The starting design is a 73-residue minibinder that lays its second and third helices against an aldolase from Alphaproteobacteria.

Target sequence: MPNKKLSTTHEVNHALMTELEFKAVARRNKLLGYWLGDMMGLDEAAAEDYAIQVVYSDLEEPGDEDVIRKVMADIGENNLDVSEENIRQELDHLIRVARGQIEDESQ

Starting binder sequence: MSELKKEVLEAIDEAFKILEKSSGSSRRKDLIARILNDLHQKVLNYDDDDEDAEFIFRKYLYFIYFLIYLIQQ

Co-folded model of the target and the binder:
């Protein structure tokens, strides 16, 4: 059975950076879910449910294509005037916001 | 089974227990239960020989703790 272990302080620090980036990506996806939920007219509880689903959608593949595929389908189903380019631009914006939030919370 | 896979499965089990006791809406609880069931199957069926297994299981673990935090709010 292949076994990849953290073996040094350098590798532990790399794992911590990966953990913080995971938290930032999850936060970004949650923020994206709330942004779209608001456009869909969802109330607070429904928007939070939607945001949970957006975060979950991004767990299986590296990169952002799973989450983009999900939200573009939802945009189509809700007749929103939001393009894939708009989503990619919003993701670029929101990842910077999310990283800032995670950094502030880790102080 | 790897120690990280066990940790993920234990976290899923904990999340179910916390969910059962929670006072959330029926809709919210049903959503989270469906996600936990789907994730449980993904973990059980994951190829342990996959070189990405540790990275994927850590993503799953952080997501489960995110759910636990939401349930307990």

On binder helix 2, R27 forms a salt bridge with target D49, and R28 with target E48 and D49. Binder L31 rests on target D49 and Q53; binder I35, D38 and L39 surround target Y56; and binder K42 pairs with target E60. From helix 3, K59, Y60, Y62, F63 and L70 cover target E19, F22, I52, V55, Y56 and L59.

All structures here are predicted, and every verdict on binding is computed from them rather than measured. Mutations are always in the binder, and each design is built on and compared with the working design, the best so far.

## Design 1

Problem: If we introduce R28H/L67M, should we expect the binder to improve?

Solution: No, expect no meaningful change. On helix 2, H28 gives up arginine's salt bridges to target E48 and D49 but hydrogen-bonds to D49. On helix 3, M67 settles against target I52, which leucine only grazed. The loss and gain may offset each other. The starting design remains the working design.

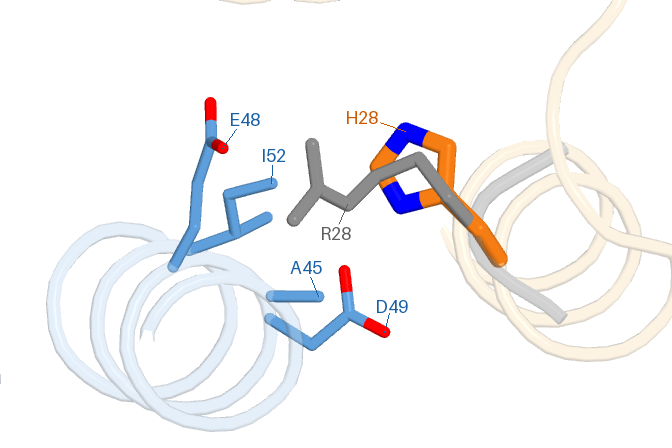
R28H beside target A45, E48, D49 and I52, with the old side chain gray, the new one orange and target residues blue. Dashes in these pictures mark polar contacts in a single prediction; the text follows the consensus of the predictions, so the two can differ.

## Design 2

Problem: What does R58T/Y60F do to the predicted strength of the complex?

Solution: It strengthens it. Both sites lie on helix 3, where neither residue at 58 makes steady target contact. F60 keeps tyrosine's packing on target L59 and adds target E60, while binder L31 picks up target I52. Shedding the hydroxyl may suit the nonpolar L59, though neither mutation is tested alone. Both enter the working design.

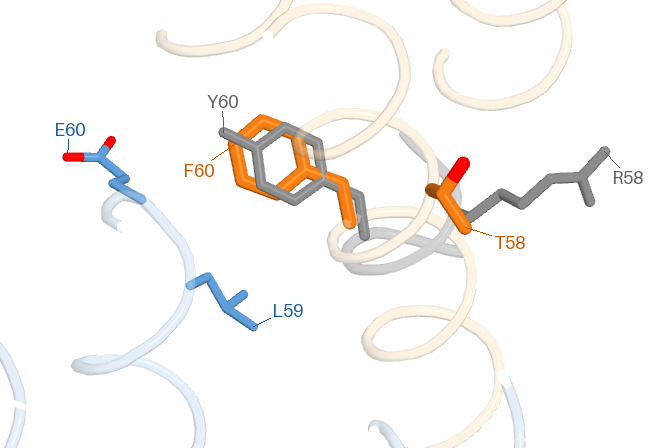
Y60F and R58T with target L59 and E60.

## Design 3

Problem: Evaluate R28T/D38E: is the prediction a better binder, a worse binder or an equivalent one?

Solution: Equivalent. T28 replaces arginine's salt bridges and packing with a hydrogen bond to target D49. E38, further along helix 2, packs and hydrogen-bonds with target Y56 as aspartate did, although binder L39 loses its backbone hydrogen bond there. Binder R27 may be enough to serve the acidic patch. Neither mutation is kept.

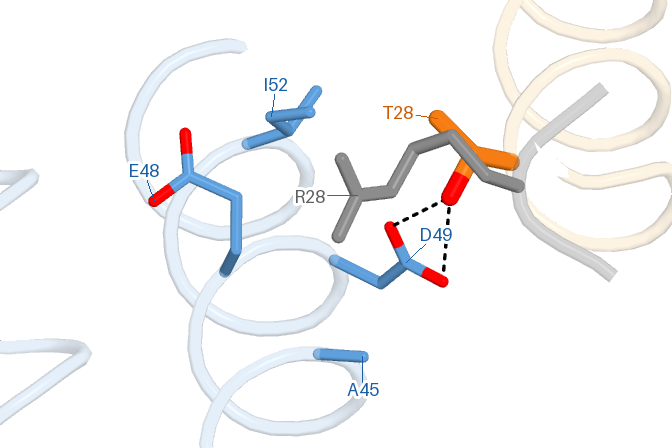
R28T with target A45, E48, D49 and I52.

## Design 4

Problem: Briefly, what is the expected effect of S23K/I35L/V43A on binding?

Solution: It is expected to enhance binding. Position 23, in a loop, and position 43, on helix 2, stay clear of the target, and L35 lies on target Y56 as isoleucine did. Binder K42 shifts its packing from target E60 to Y56, and binder D52 and I56 gain target P62. This suggests a better seating of the whole binder, with no single mutation to credit. All three are carried forward.

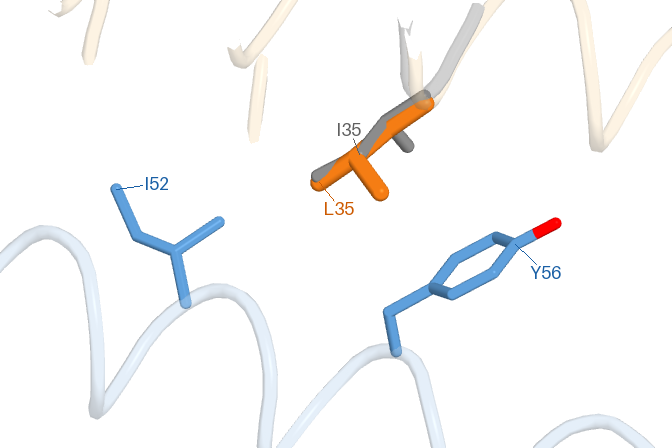
I35L with target I52 and Y56.

## Design 5

Problem: Is L31S/F66I predicted to bind more strongly or more weakly than the working design?

Solution: Far more weakly. L31 spanned target D49, I52 and Q53, whereas serine only brushes Q53. On helix 3, F66 lay on target V55, whereas isoleucine just reaches target A26. Binder R27 also loses its salt bridge to target D49. The smaller side chains probably leave the target surface poorly covered, and both are discarded.

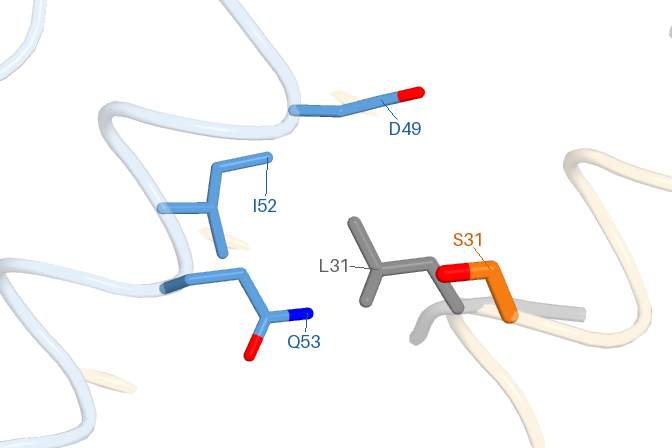
L31S with target D49, I52 and Q53.

## Design 6

Problem: If we swap in D52L/K59R, does the modelled binder hold the target any differently?

Solution: Not really. On helix 3, L52 sits against target P62 as aspartate did. R59 preserves lysine's hydrogen bonds to the backbone of target D58 and E61, adding a salt bridge to D58 but leaving target F22. Another long, positive hydrogen-bond donor apparently does the same job. The working design stands.

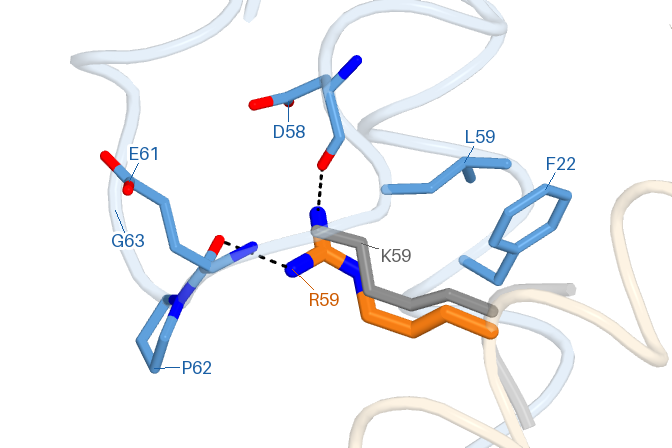
K59R with target F22, D58, L59, E61, P62 and G63.

## Design 7

Problem: Should we expect L35E/D52Q/F55L to improve the binder?

Solution: No, expect a steep decline, with no reliable placement on the target. Previously L35 packed against target Y56, and D52 and F55 against target P62. Burying a charge beside the tyrosine ring is a plausible cause, but losing the aromatic at 55 could also matter. None is kept.

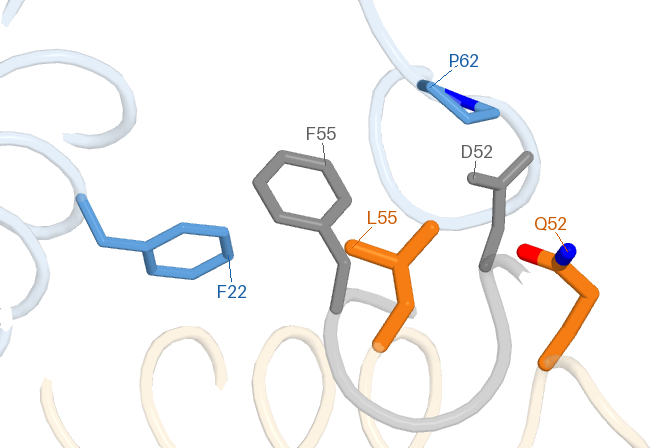
F55L and D52Q with target F22 and P62.

## Design 8

Problem: What does I56Y/T58E do to the complex's predicted strength?

Solution: It weakens it. On helix 3, the new tyrosine meets target E61 and P62 as isoleucine did, and E58 reaches target F22. However, binder D52 and F55 come off target P62, and binder K42 off target Y56. The bulkier ring may push its neighbors away from the target loop. Both mutations are dropped.

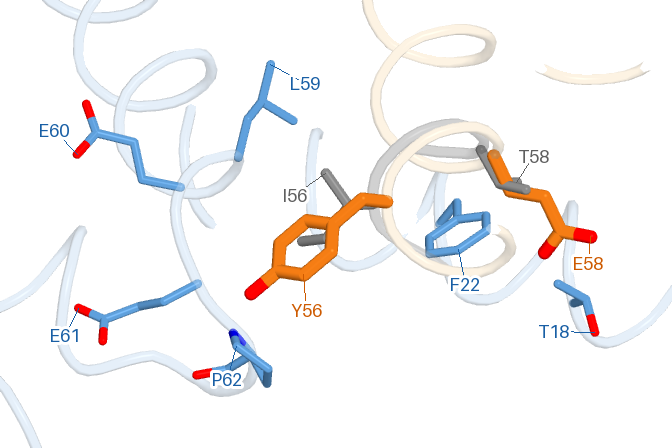
I56Y and T58E with target T18, F22, L59, E60, E61 and P62.

## Design 9

Problem: Evaluate R28H/K59F/F63L: better, worse or equivalent in the prediction?

Solution: Much worse, and the binder finds no dependable position. H28 was tolerated in design 1, so suspicion falls on helix 3. Phenylalanine cannot reproduce K59's hydrogen bonds to the target backbone, and leucine offers less surface than F63 spread over target V55, Y56 and L59. The working design is unchanged.

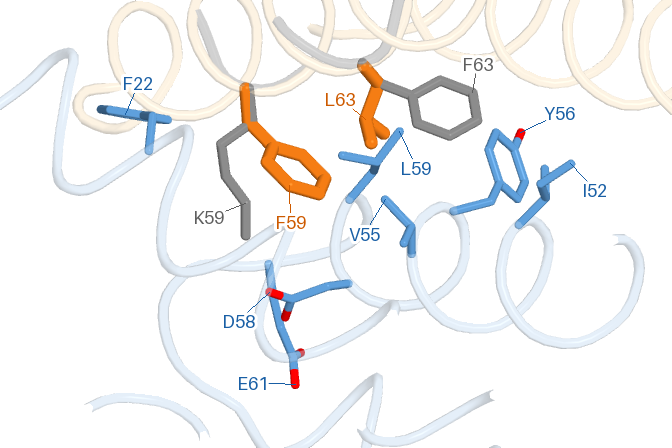
K59F and F63L, laid onto the earlier design's pose, with target F22, I52, V55, Y56, D58, L59 and E61.

## Design 10

Problem: In short, how is L35I/K59E/L67N expected to affect binding?

Solution: It is expected to diminish binding sharply, leaving the binding mode uncertain. I35 restores the starting residue, and L67 only skimmed target I52. K59E is therefore the likeliest cause: it replaces a donor to the backbone of target D58 and E61 with a negative charge in an acidic region. None is retained.

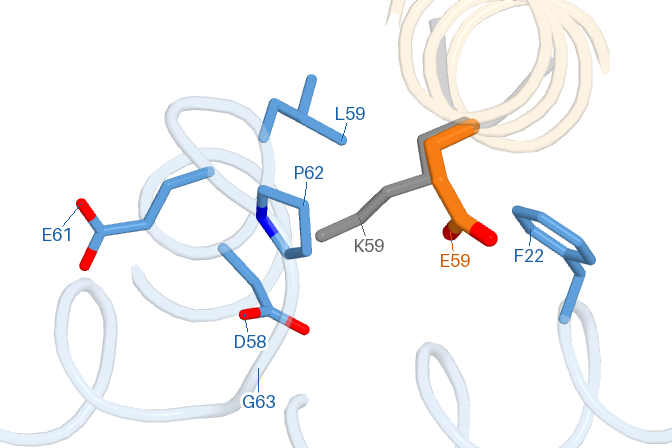
K59E, laid onto the earlier design's pose, with target F22, D58, L59, E61, P62 and G63.

## Design 11

Problem: Is R27A/R28T a stronger or weaker predicted binder than the working design?

Solution: Weaker. The salt bridges to target E48 and D49 vanish; A27 hardly reaches D49, and T28 offers only a hydrogen bond to it. Since T28 was tolerated in design 3 with binder R27 present, this patch seems to need some positive charge opposite it. The arginines stay.

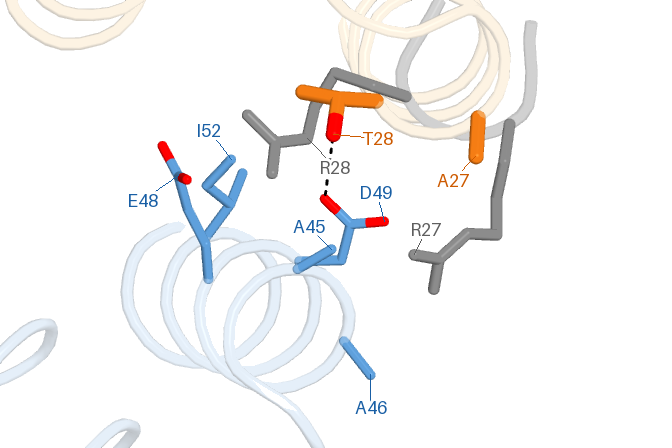
R28T and R27A with target A45, A46, E48, D49 and I52.

## Design 12

Problem: With L35I/K59Y/F63Y swapped in, does the modelled hold on the target change?

Solution: Yes, it largely loses hold, and no trustworthy arrangement emerges. I35 again restores the original residue beside target Y56. Tyrosine at 59 removes the positive charge near target D58, while tyrosine at 63 would bring a hydroxyl to the largely nonpolar patch of target V55, Y56 and L59. Either could be responsible, and the set is discarded.

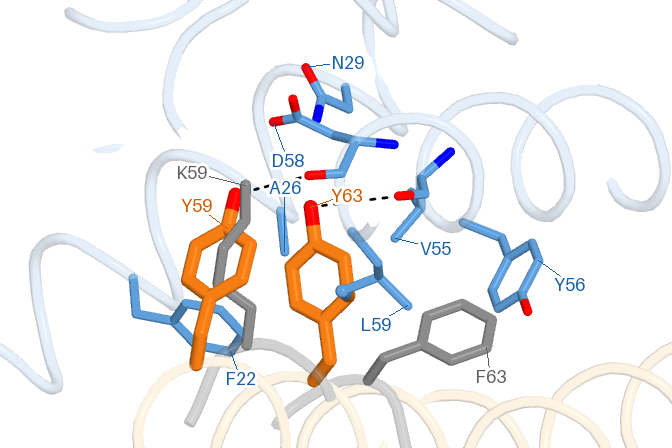
F63Y and K59Y with target F22, A26, N29, V55, Y56, D58 and L59.

## Design 13

Problem: If we introduce Y69P/L70I, should we expect an improvement?

Solution: Yes, improvement is expected. Near the end of helix 3, position 69 has no lasting target contact before or after, and I70 meets target I52 as leucine did. Binder Y62 gains target K23, and binder K59 shifts its packing from target L59 to D58. Proline may reshape the helix end, but the contacts do not clearly explain the gain. Both join the working design.

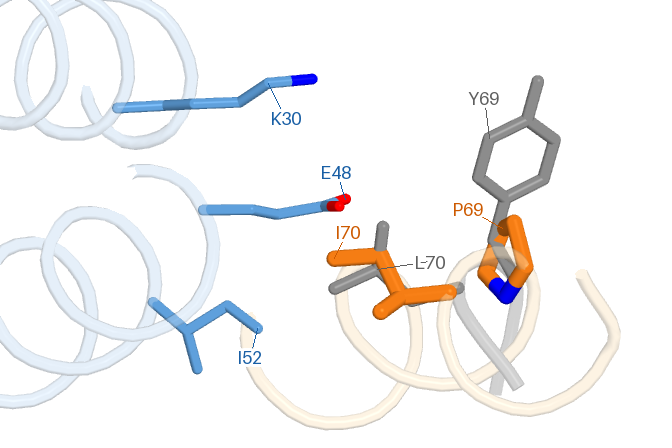
L70I and Y69P with target K30, E48 and I52.

## Design 14

Problem: What does L31V/F66E/I70M do to the predicted strength of the complex?

Solution: It weakens it. E66 forms salt bridges with target R27 and K30, and M70 extends beyond target I52 to K30 and E48. Yet position 66 gives up target V55, and V31 loses target D49 and scarcely meets Q53. The new, probably exposed ion pairs seem not to repay the lost packing. None is kept.

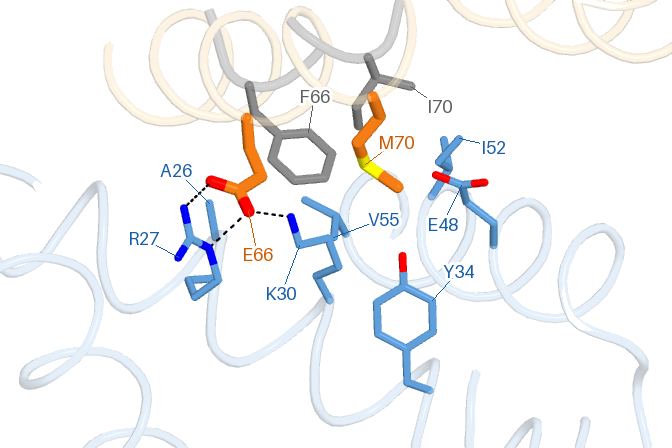
F66E and I70M with target A26, R27, K30, Y34, E48, I52 and V55.

## Design 15

Problem: Evaluate L35W/F63W: is a better, worse or equivalent binder predicted?

Solution: A far worse one. W35 spreads beyond target Y56 to I52 and Q53, but W63 loses target V55. Binder L39 and K42 stop packing on target Y56, and binder L31 leaves target Q53. The large rings probably crowd an already filled site, so both are rejected.

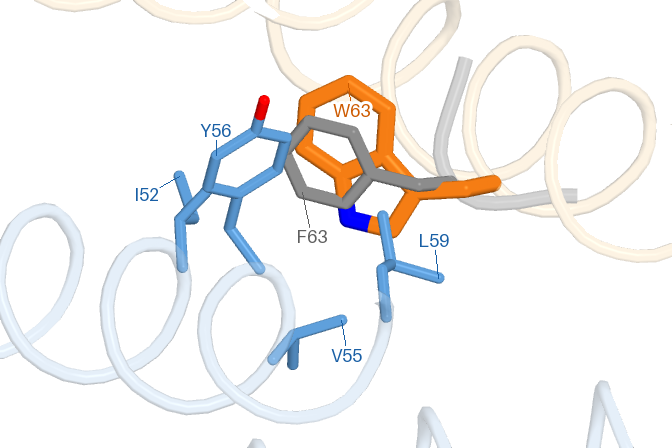
F63W with target I52, V55, Y56 and L59.

## Design 16

Problem: What effect is L31Q/F55W/L67F expected to have on binding?

Solution: It is expected to diminish binding greatly. Q31 hydrogen-bonds to the backbone of target D49 and reaches I52 but leaves Q53. W55 trades target P62 for T18, and F67 presses onto target I52 and Y56. Binder L39 and K42 again lose their packing on target Y56, suggesting that added bulk displaces helix 2. The working design stands.

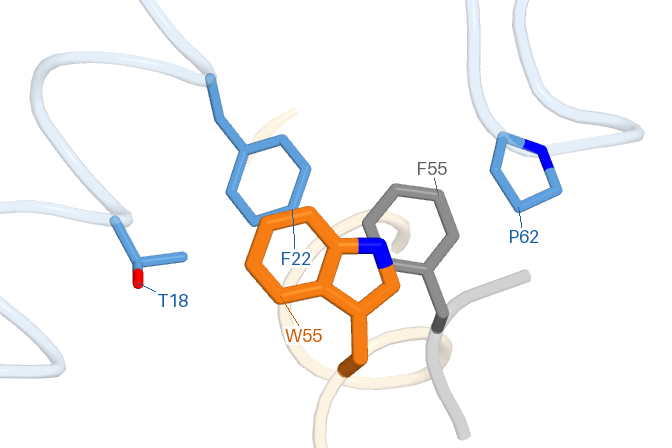
F55W with target T18, F22 and P62.

## Design 17

Problem: Is R28Y/D38V predicted to be stronger or weaker than the working design?

Solution: Much weaker, with no convincing fit to the target. Tyrosine cannot form R28's salt bridges to target E48 and D49, and valine cannot supply D38's hydrogen bond to target Y56. Smaller replacements at 28 were tolerated in designs 1 and 3, so the ring's bulk or the missing hydrogen bond may matter more than the lost charge. Neither is kept.

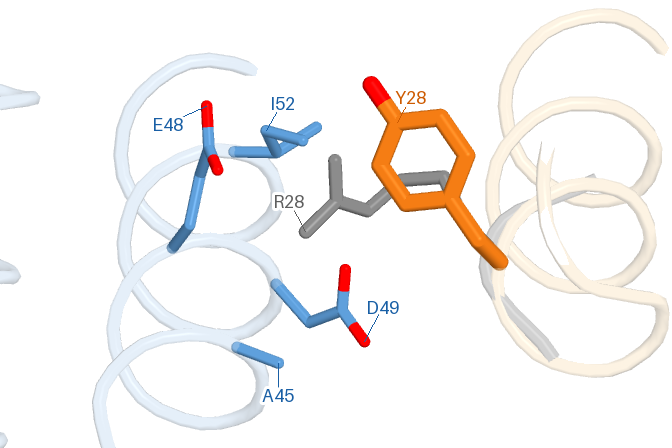
R28Y, laid onto the earlier design's pose, with target A45, E48, D49 and I52.

## What the target wants

Design 13 is the best overall, carrying S23K/I35L/V43A/R58T/Y60F/Y69P/L70I. It is predicted to bind far better than the start, with a confidently modelled interface.

Final binder sequence: MSELKKEVLEAIDEAFKILEKSKGSSRRKDLIARLLNDLHQKALNYDDDDEDAEFIFTKFLYFIYFLIPIIQQ

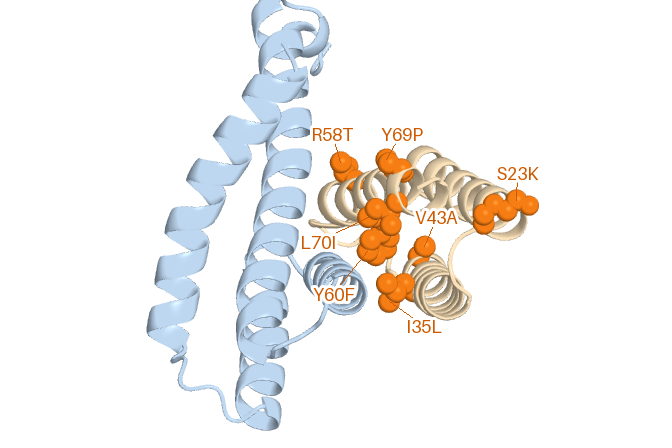
The whole final complex, with the target pale blue, the binder pale orange and side chains that differ from the start as orange spheres.

The predictions favor a close fit around target Y56: leucine at binder 35 and 39, a hydrogen-bonding acid at 38, lysine at 42 reaching target E60, and phenylalanine at 63. Along the same target helix they favor L31 against D49 and Q53, F60 against L59, F66 against V55 and I70 against I52. Binder F55, I56 and Y62 cover target F22 and P62 between them.

They also favor positive charge facing the target's acids: lysine or arginine at binder 59, donating to the backbone of target D58 and E61, and an arginine at 27 or 28 near target D49.

Because mutations arrive in groups, individual blame remains an inference. Still, the predictions argue against shrinking the side chains at binder 31 or 66, putting an acid at 35 or 59, placing an aromatic at 59, removing both arginines, or forcing larger rings in around target Y56 and P62.